Replacements in a minibinder against a bacterial YokE-like PH domain-containing protein

The starting design is a helical, 64-residue minibinder that rests its first two helices against a bacterial YokE-like PH domain-containing protein.

Target sequence: MGLFGKKKEAKEQKPIEEVMAQNVFGKTLLPGEKIDYCIQGKGQAEKLVFSTAVLAVTEKRCLYFEQDGSQSKTETLMYDKIVAISQNTGFEKKMGNYIGVTITTADGKDRVVRCVSNEANQAKVNEIIFVIESRR

Starting design: NEEEEELEEALKKQLEAALEDKAEDYEDEDDPELRQALVESIRALGKMFGNKAFAEEYVRRVQQ

The two are predicted to dock like this:
Amino acid sequence: MGLFGKKKEAKEQKPIEEVMAQNVFGKTLLPGEKIDYCIQGKGQAEKLVFSTAVLAVTEKRCLYFEQDGSQSKTETLMYDKIVAISQNTGFEKKMGNYIGVTITTADGKDRVVRCVSNEANQAKVNEIIFVIESRR
Amino acid sequence: NEEEEELEEALKKQLEAALEDKAEDYEDEDDPELRQALVESIRALGKMFGNKAFAEEYVRRVQQ
């Protein structure tokens, strides 16, 4: 049971993110373009209190998907257009304590992905912020 | 194989958590247009996780 069980759980988490990223962004990817990092959670939309959002990171760009009811958007976020990236924390009645990543582009718009605040999600947010910062 | 079954089970578990969240939003929402938007969000989650049938179970549940 011991140590190998924990390695297996970490291995399963990455394939889950790959499947979701492929379902959402697969037709948008350029030939040879691969998703290195992905996070799914809640966004912020005008229609619903929470939309569903996915952020993916490739060597060339970030991709952002948001679904708010019947409306959806998929955006390409070029690294040279990202003017800020931040970690967000807070509390929301339904979600509880949350942690998230916000990307601000040159047009002043924010893109948000929030998830439940726990050790695994903290690690994902930290890694994604580091990678985007290093590439922008 | 066993790795694929474990992945499908893990995907379904994550989808279930997200669907429960949307179902709770539906129960708290009084506006018919927002309720319909929540149904479409449930369906979008099914597509995103690759399990539309499971998402449709939640659609039937909330609309009862």

Residues belong to the binder unless marked as the target's. On helix 1, L7, A10 and L11 gather around target I16, while acidic residues farther along pair with target K94. Helix 2 sets M48 among target M20, V24, T52, V54 and F65. All structures and outcomes here come from computed models assessed at the interface, and none is measured. Each trial modifies the reference, meaning the best design so far, and is compared with it.

1. Q: What do Q14->R and G50->L do? Q14 in helix 1 hydrogen-bonds to target Q13 and touches target I16, while loop residue G50 grazes target N23.

A: The variant is predicted to bind far more weakly. It cannot be placed reliably on the target, so contacts offer no explanation.

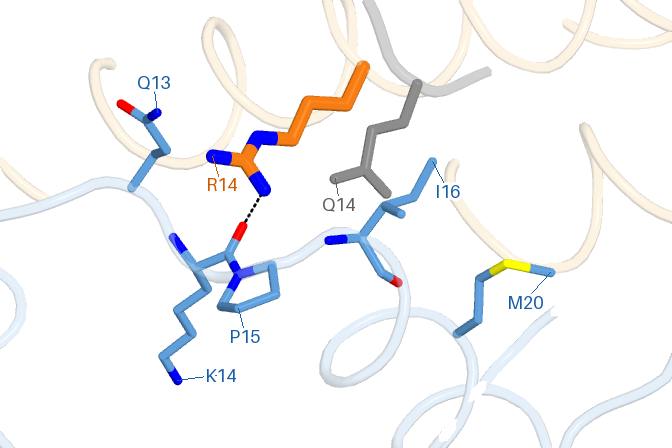
Q14->R near target Q13 and I16, with the old side chain gray, the new one orange and target residues blue. These views use one predicted model apiece and draw its polar contacts as dashes; the text follows the consensus of the predictions, so the two can differ.

2. Q: What follows from K47->M and F49->Y in helix 2, where K47 brushes target N23 and F49 lies against target M20?

A: Predicted binding is tighter, and this becomes the reference. M47 reaches target V24 and F65, while Y49 stays on target M20. Covering that hydrophobic patch with a flexible, uncharged chain plausibly helps, though neither replacement is tested alone.

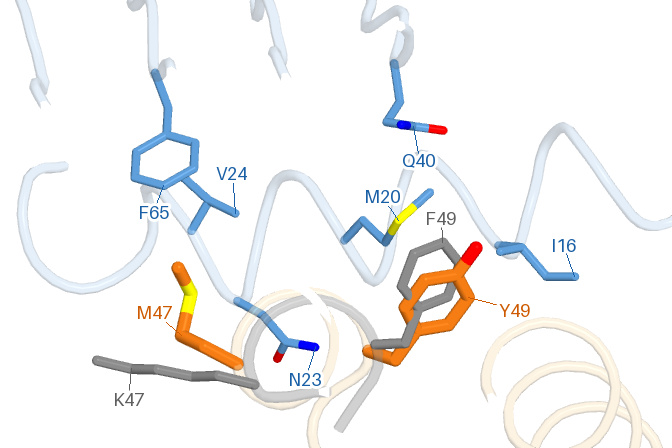
F49->Y and K47->M with target M20, V24 and F65.

3. Q: In helix 2, A37 touches target G69, and M47 covers target V24 and F65. How do A37->H and M47->I fare?

A: The pair is predicted to bind more weakly. H37 still meets target G69, but I47 only skims target N23. The branched isoleucine probably lacks methionine's reach.

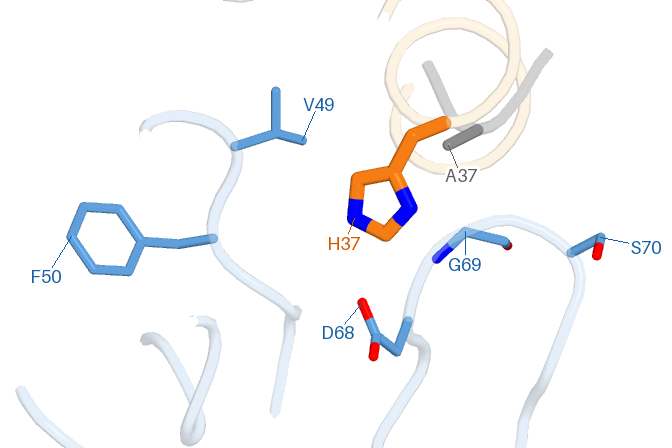
A37->H near target F50 and G69.

4. Q: What about E6->Y in helix 1 and L38->A in helix 2? E6 grazes target K7, and L38 leans on target F50.

A: Much weaker binding is predicted. Y6 meets target E12 and A38 retains target F50, but M47 loses target V24. Shrinking L38 may let helix 2 settle less favorably, although other contacts form and the cause is uncertain.

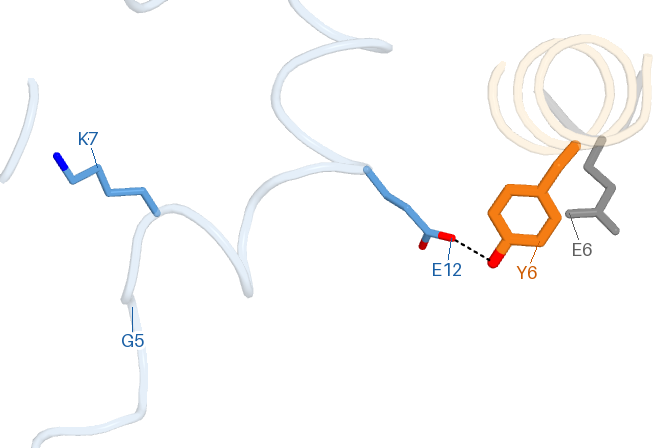
E6->Y near target K7 and E12.

5. Q: With E6 just reaching target K7 and Y49 against target M20, what comes of E6->G and Y49->A?

A: This design is predicted to bind more weakly. The binder shifts: G6 has no stable contact, A49 meets target I16, and M47 leaves target V24 and F65. The ring at 49 may help seat helix 2, though glycine could also loosen helix 1.

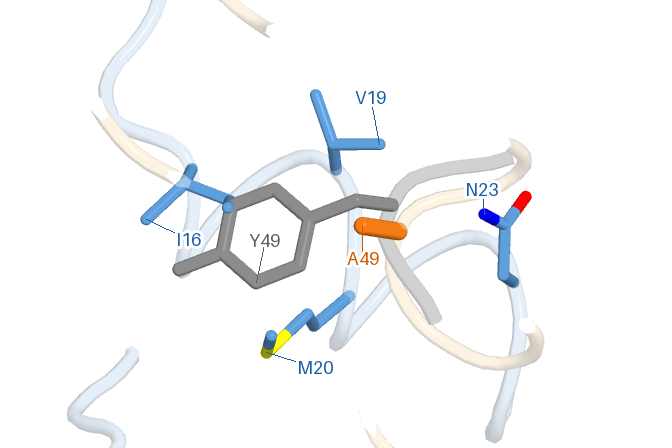
Y49->A near target I16 and M20, with the old binder laid onto the new pose.

6. Q: D25 in helix 1 forms a salt bridge with target K94, L38 touches target F50, and Y49 touches target M20. What happens with D25->Y, L38->K and Y49->L?

A: Binding is predicted to be far weaker, and the binder's placement is uncertain. Removing a charge pair, putting lysine against a phenyl ring and losing the ring at 49 could each contribute.

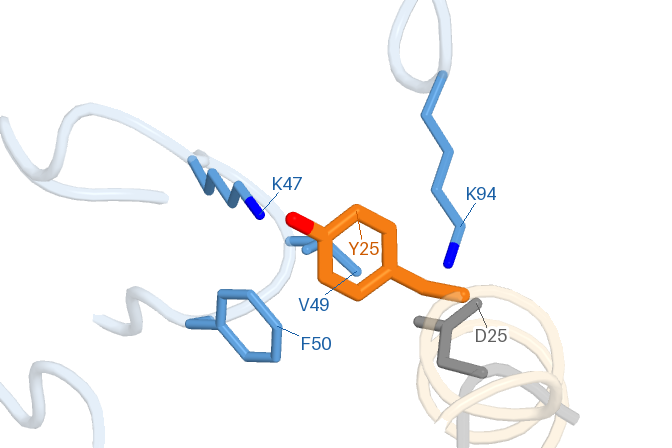
D25->Y near target F50 and K94, with the variant laid onto the earlier design's pose.

7. Q: How does the design take E3->D and M48->S? E3 in helix 1 has no lasting contact. M48 sits among target V24, Q40 and T52, with a backbone hydrogen bond to target N23.

A: It is predicted to bind far more weakly, and no dependable arrangement emerges. The likelier cause is that small, polar serine cannot fill methionine's space.

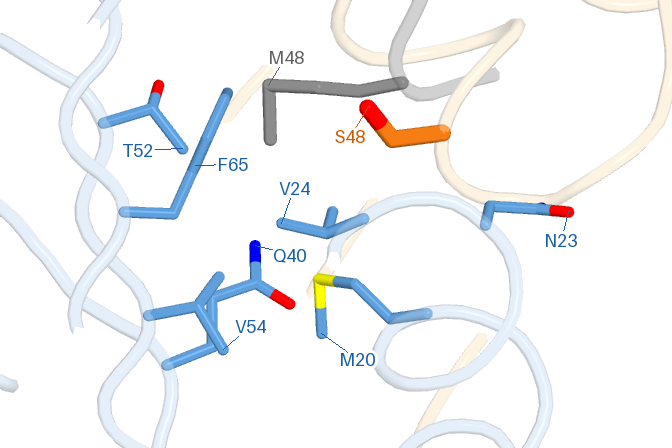
M48->S among target M20, V24, Q40 and T52.

8. Q: What is the effect of A18->K in helix 1 with Q36->R and A44->V in helix 2? Only A44 has a steady partner, target Q67.

A: The combination is predicted to bind more tightly and becomes the reference. V44 contacts target T52, F65 and Q67, R36 brushes target S70, and K18 has no regular partner. E40 also gains a hydrogen bond to target S72. Valine's extra nonpolar bulk is a plausible explanation, though its effect is not isolated.

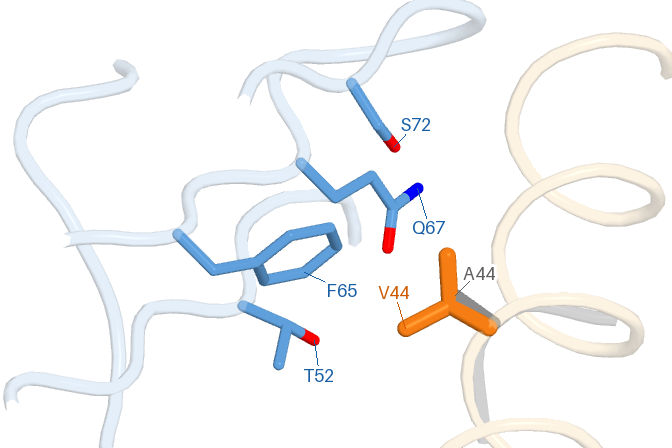
A44->V with target T52, F65 and Q67.

9. Q: K22 in helix 1 hydrogen-bonds to the backbone of target V49 and lies near the like-charged target K42. E40 in helix 2 touches target Q67 and S70 and bonds to target S72. What do K22->R and E40->R bring?

A: They weaken predicted binding. R22 hydrogen-bonds to target T52 and the backbone of target F50, but R40 keeps only target S70. V44 loses target T52 and M47 loses target F65, so losses along helix 2 may outweigh the gains.

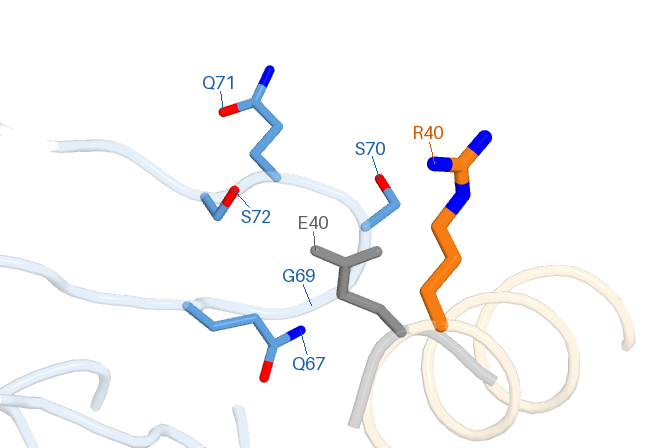
E40->R near target Q67, S70 and S72.

10. Q: What results from Q14->M and M47->Q, given that Q14 now grazes target Q13 and I16 while M47 covers target V24 and F65?

A: The variant is predicted to bind much more weakly. M14 rests on target I16, but Q47 hardly reaches target N23 and V24. A polar amide probably suits this hydrophobic patch poorly, despite glutamine's similar length.

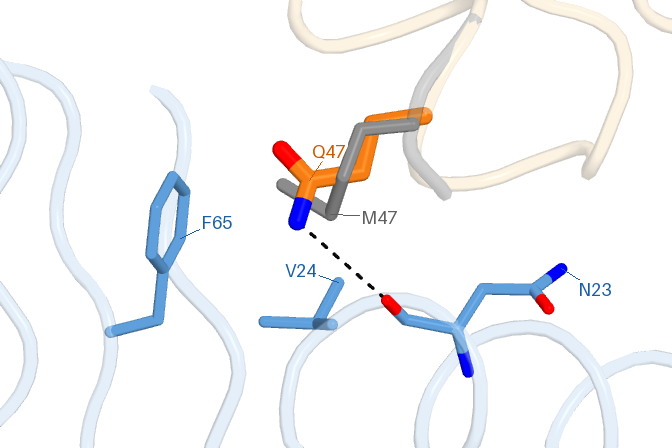
M47->Q with target N23, V24 and F65.

11. Q: Terminal N1 has no steady contact, R36 skims target S70, and E40 engages target Q67, S70 and S72. How do N1->G, R36->A and E40->R compare?

A: Weaker binding is predicted. G1 and A36 have no stable partners, and R40 bonds to the backbone of target G69 while giving up target Q67 and S72. As in trial 9, A37 loses its backbone hydrogen bond to target Q67, suggesting that arginine at 40 unsettles this stretch.

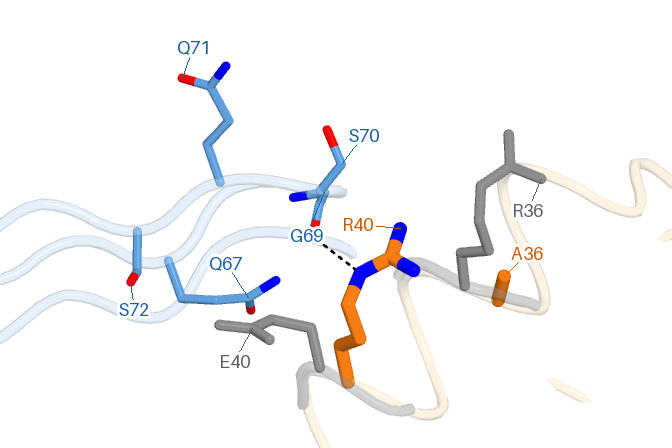
E40->R and R36->A near target G69, S70 and S72.

12. Q: What about E40->Q and M48->H? E40 bonds to target S72, and M48 nestles among target M20, V24, Q40 and T52.

A: This design is predicted to bind far more weakly and has no trustworthy placement. Histidine's rigid, polar ring may fit the largely nonpolar pocket badly, though the replacement at 40 could contribute.

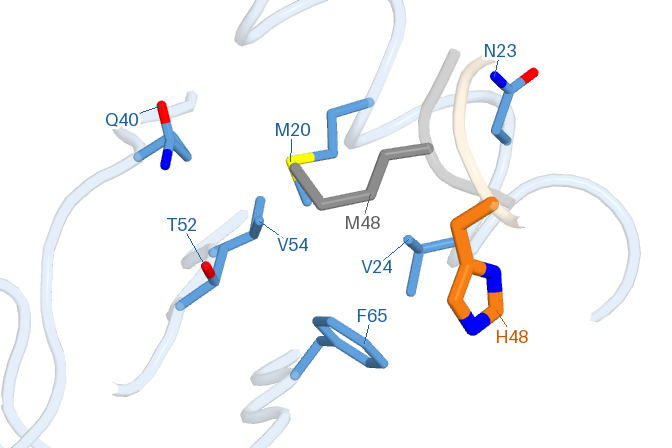
M48->H among target M20, V24, Q40 and T52.

13. Q: A10 brushes target I16, L34 in helix 2 touches target K47 and F50, and E40 meets target Q67, S70 and S72. What do A10->L, L34->R and E40->L do?

A: Predicted binding is about the same, so the reference stays. L10 lies against target I16, R34 keeps target F50, and L40 contacts target Q67, S70 and Q71. The hydrogen bond to target S72 may be dispensable, or its loss may be offset.

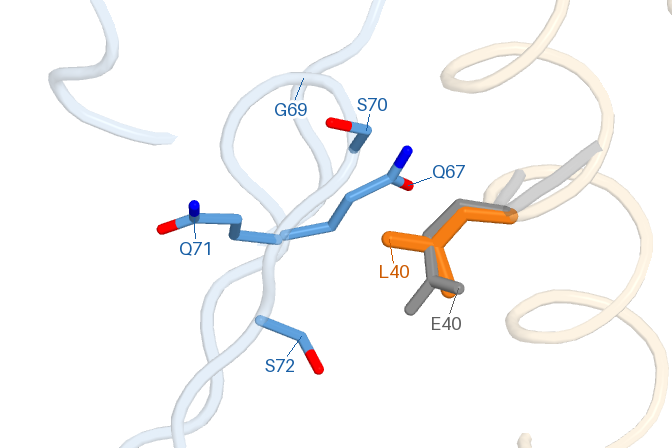
E40->L with target Q67, S70 and Q71.

14. Q: What follows from L11->F and S41->V? L11 in helix 1 contacts target I16 and V19, and S41 in helix 2 hydrogen-bonds to target Q67.

A: The prediction is far weaker binding, with no reliable model of the complex. Phenylalanine may crowd the target's helix, and valine's side chain cannot make serine's hydrogen bond.

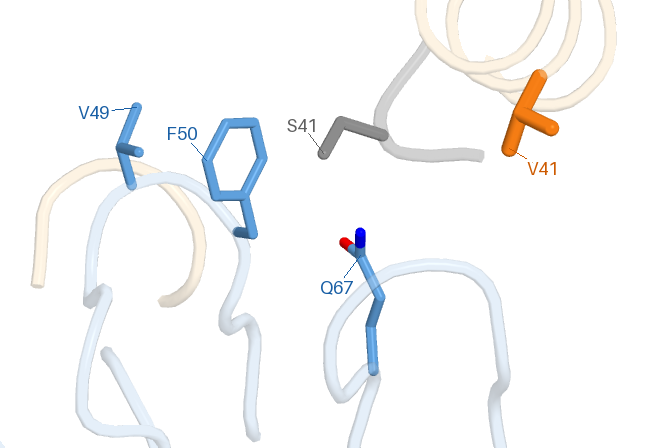
S41->V near target F50 and Q67, with the variant laid onto the earlier design's pose.

15. Q: L7 in helix 1 touches target P15, I16 and V19, Y49 meets target M20, and G50 grazes target N23. How do L7->F, Y49->N and G50->W fare?

A: The variant is predicted to bind far more weakly, its position unresolved. As in trial 1, a bulky residue replaces G50, hinting that the loop needs glycine's size or flexibility. The other replacements may also matter.

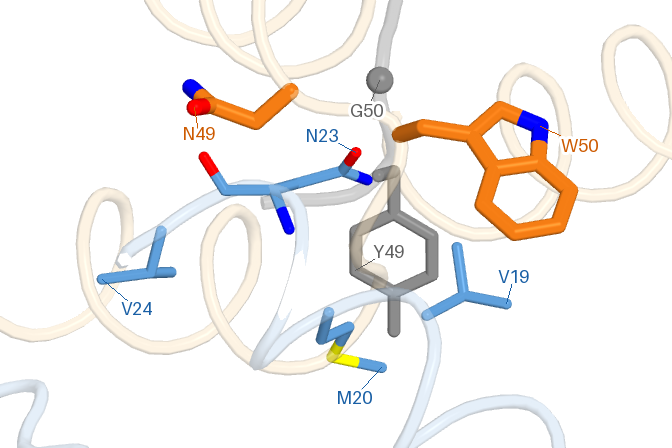
G50->W and Y49->N near target M20 and N23, with the variant laid onto the earlier design's pose.

16. Q: What comes of K22->I, M48->V and Y49->W? K22 bonds to the backbone of target V49, M48 contacts target M20, V24, Q40 and T52, and Y49 shares target M20.

A: Predicted binding is much weaker. I22 loses steady contact, W49 stays on target M20, and V48 trades target Q40 and T52 for target V54. Valine may be too short to span the pocket, so being hydrophobic seems insufficient here.

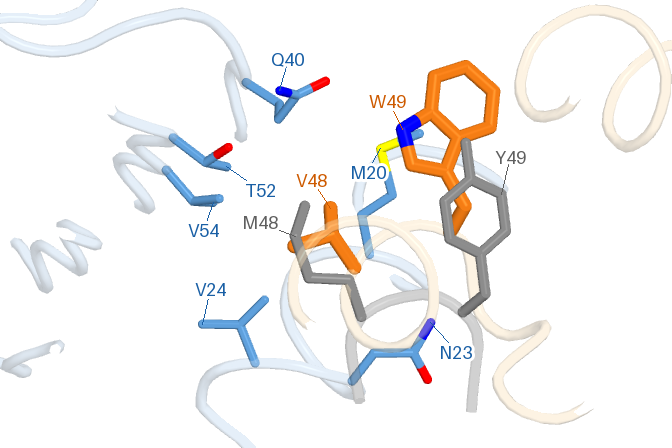
M48->V and Y49->W with target M20, V24, T52 and V54.

17. Q: A10 and Q14 both graze target I16, Q14 also skims target Q13, and F54 in helix 3 has no lasting contact. What happens with A10->L, Q14->R and F54->L?

A: The design is predicted to bind more tightly and becomes the reference. L10 contacts target E12 and I16, R14 hydrogen-bonds to target Q13 while lying along target I16, and L54 has no steady partner. Fuller coverage of this target helix probably helps, though no replacement is isolated. Q14->R also appears in trial 1, which casts further suspicion on G50->L there.

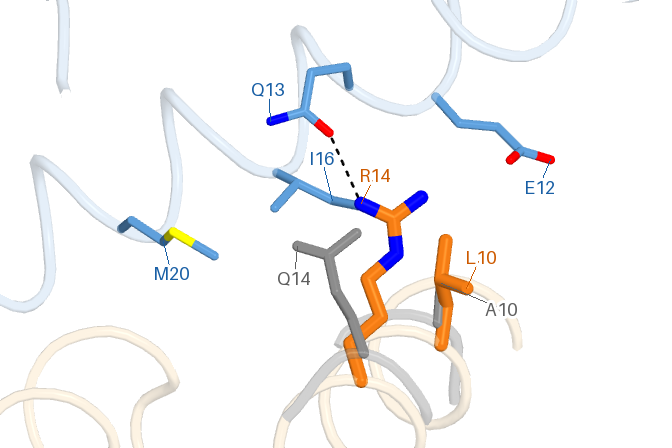
Q14->R and A10->L with target E12, Q13 and I16.

The best design overall comes from trial 17 and is predicted to bind far more tightly than the start. It carries A10->L, Q14->R, A18->K, Q36->R, A44->V, K47->M, F49->Y and F54->L.

Final design: NEEEEELEELLKKRLEAKLEDKAEDYEDEDDPELRRALVESIRVLGMMYGNKALAEEYVRRVQQ

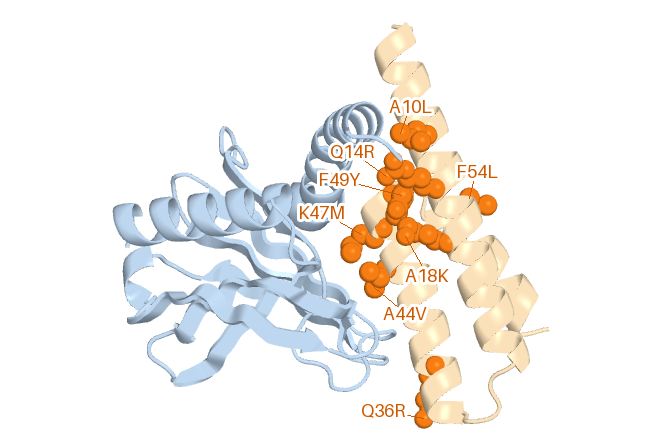
The final complex, with the target pale blue, the binder pale orange and side chains that differ from the start as orange spheres.

The predictions favor a hydrophobic face on helix 2 covering target M20, V24, T52 and F65: valine at 44, long and flexible methionines at 47 and 48, and an aromatic residue such as tyrosine at 49. Nearby, the favored designs keep L38 against target F50 and the small, polar S41 by target Q67. On helix 1, the predictions favor leucines at 10 and 11 around target I16, with arginine at 14 reaching target Q13.

They disfavor polar or beta-branched residues at 47 and 48, small residues at 49 and bulk at G50. Arginine at 40 also looks unfavorable, although leucine appears tolerated there. Because every trial combines replacements, each of these preferences remains an inference.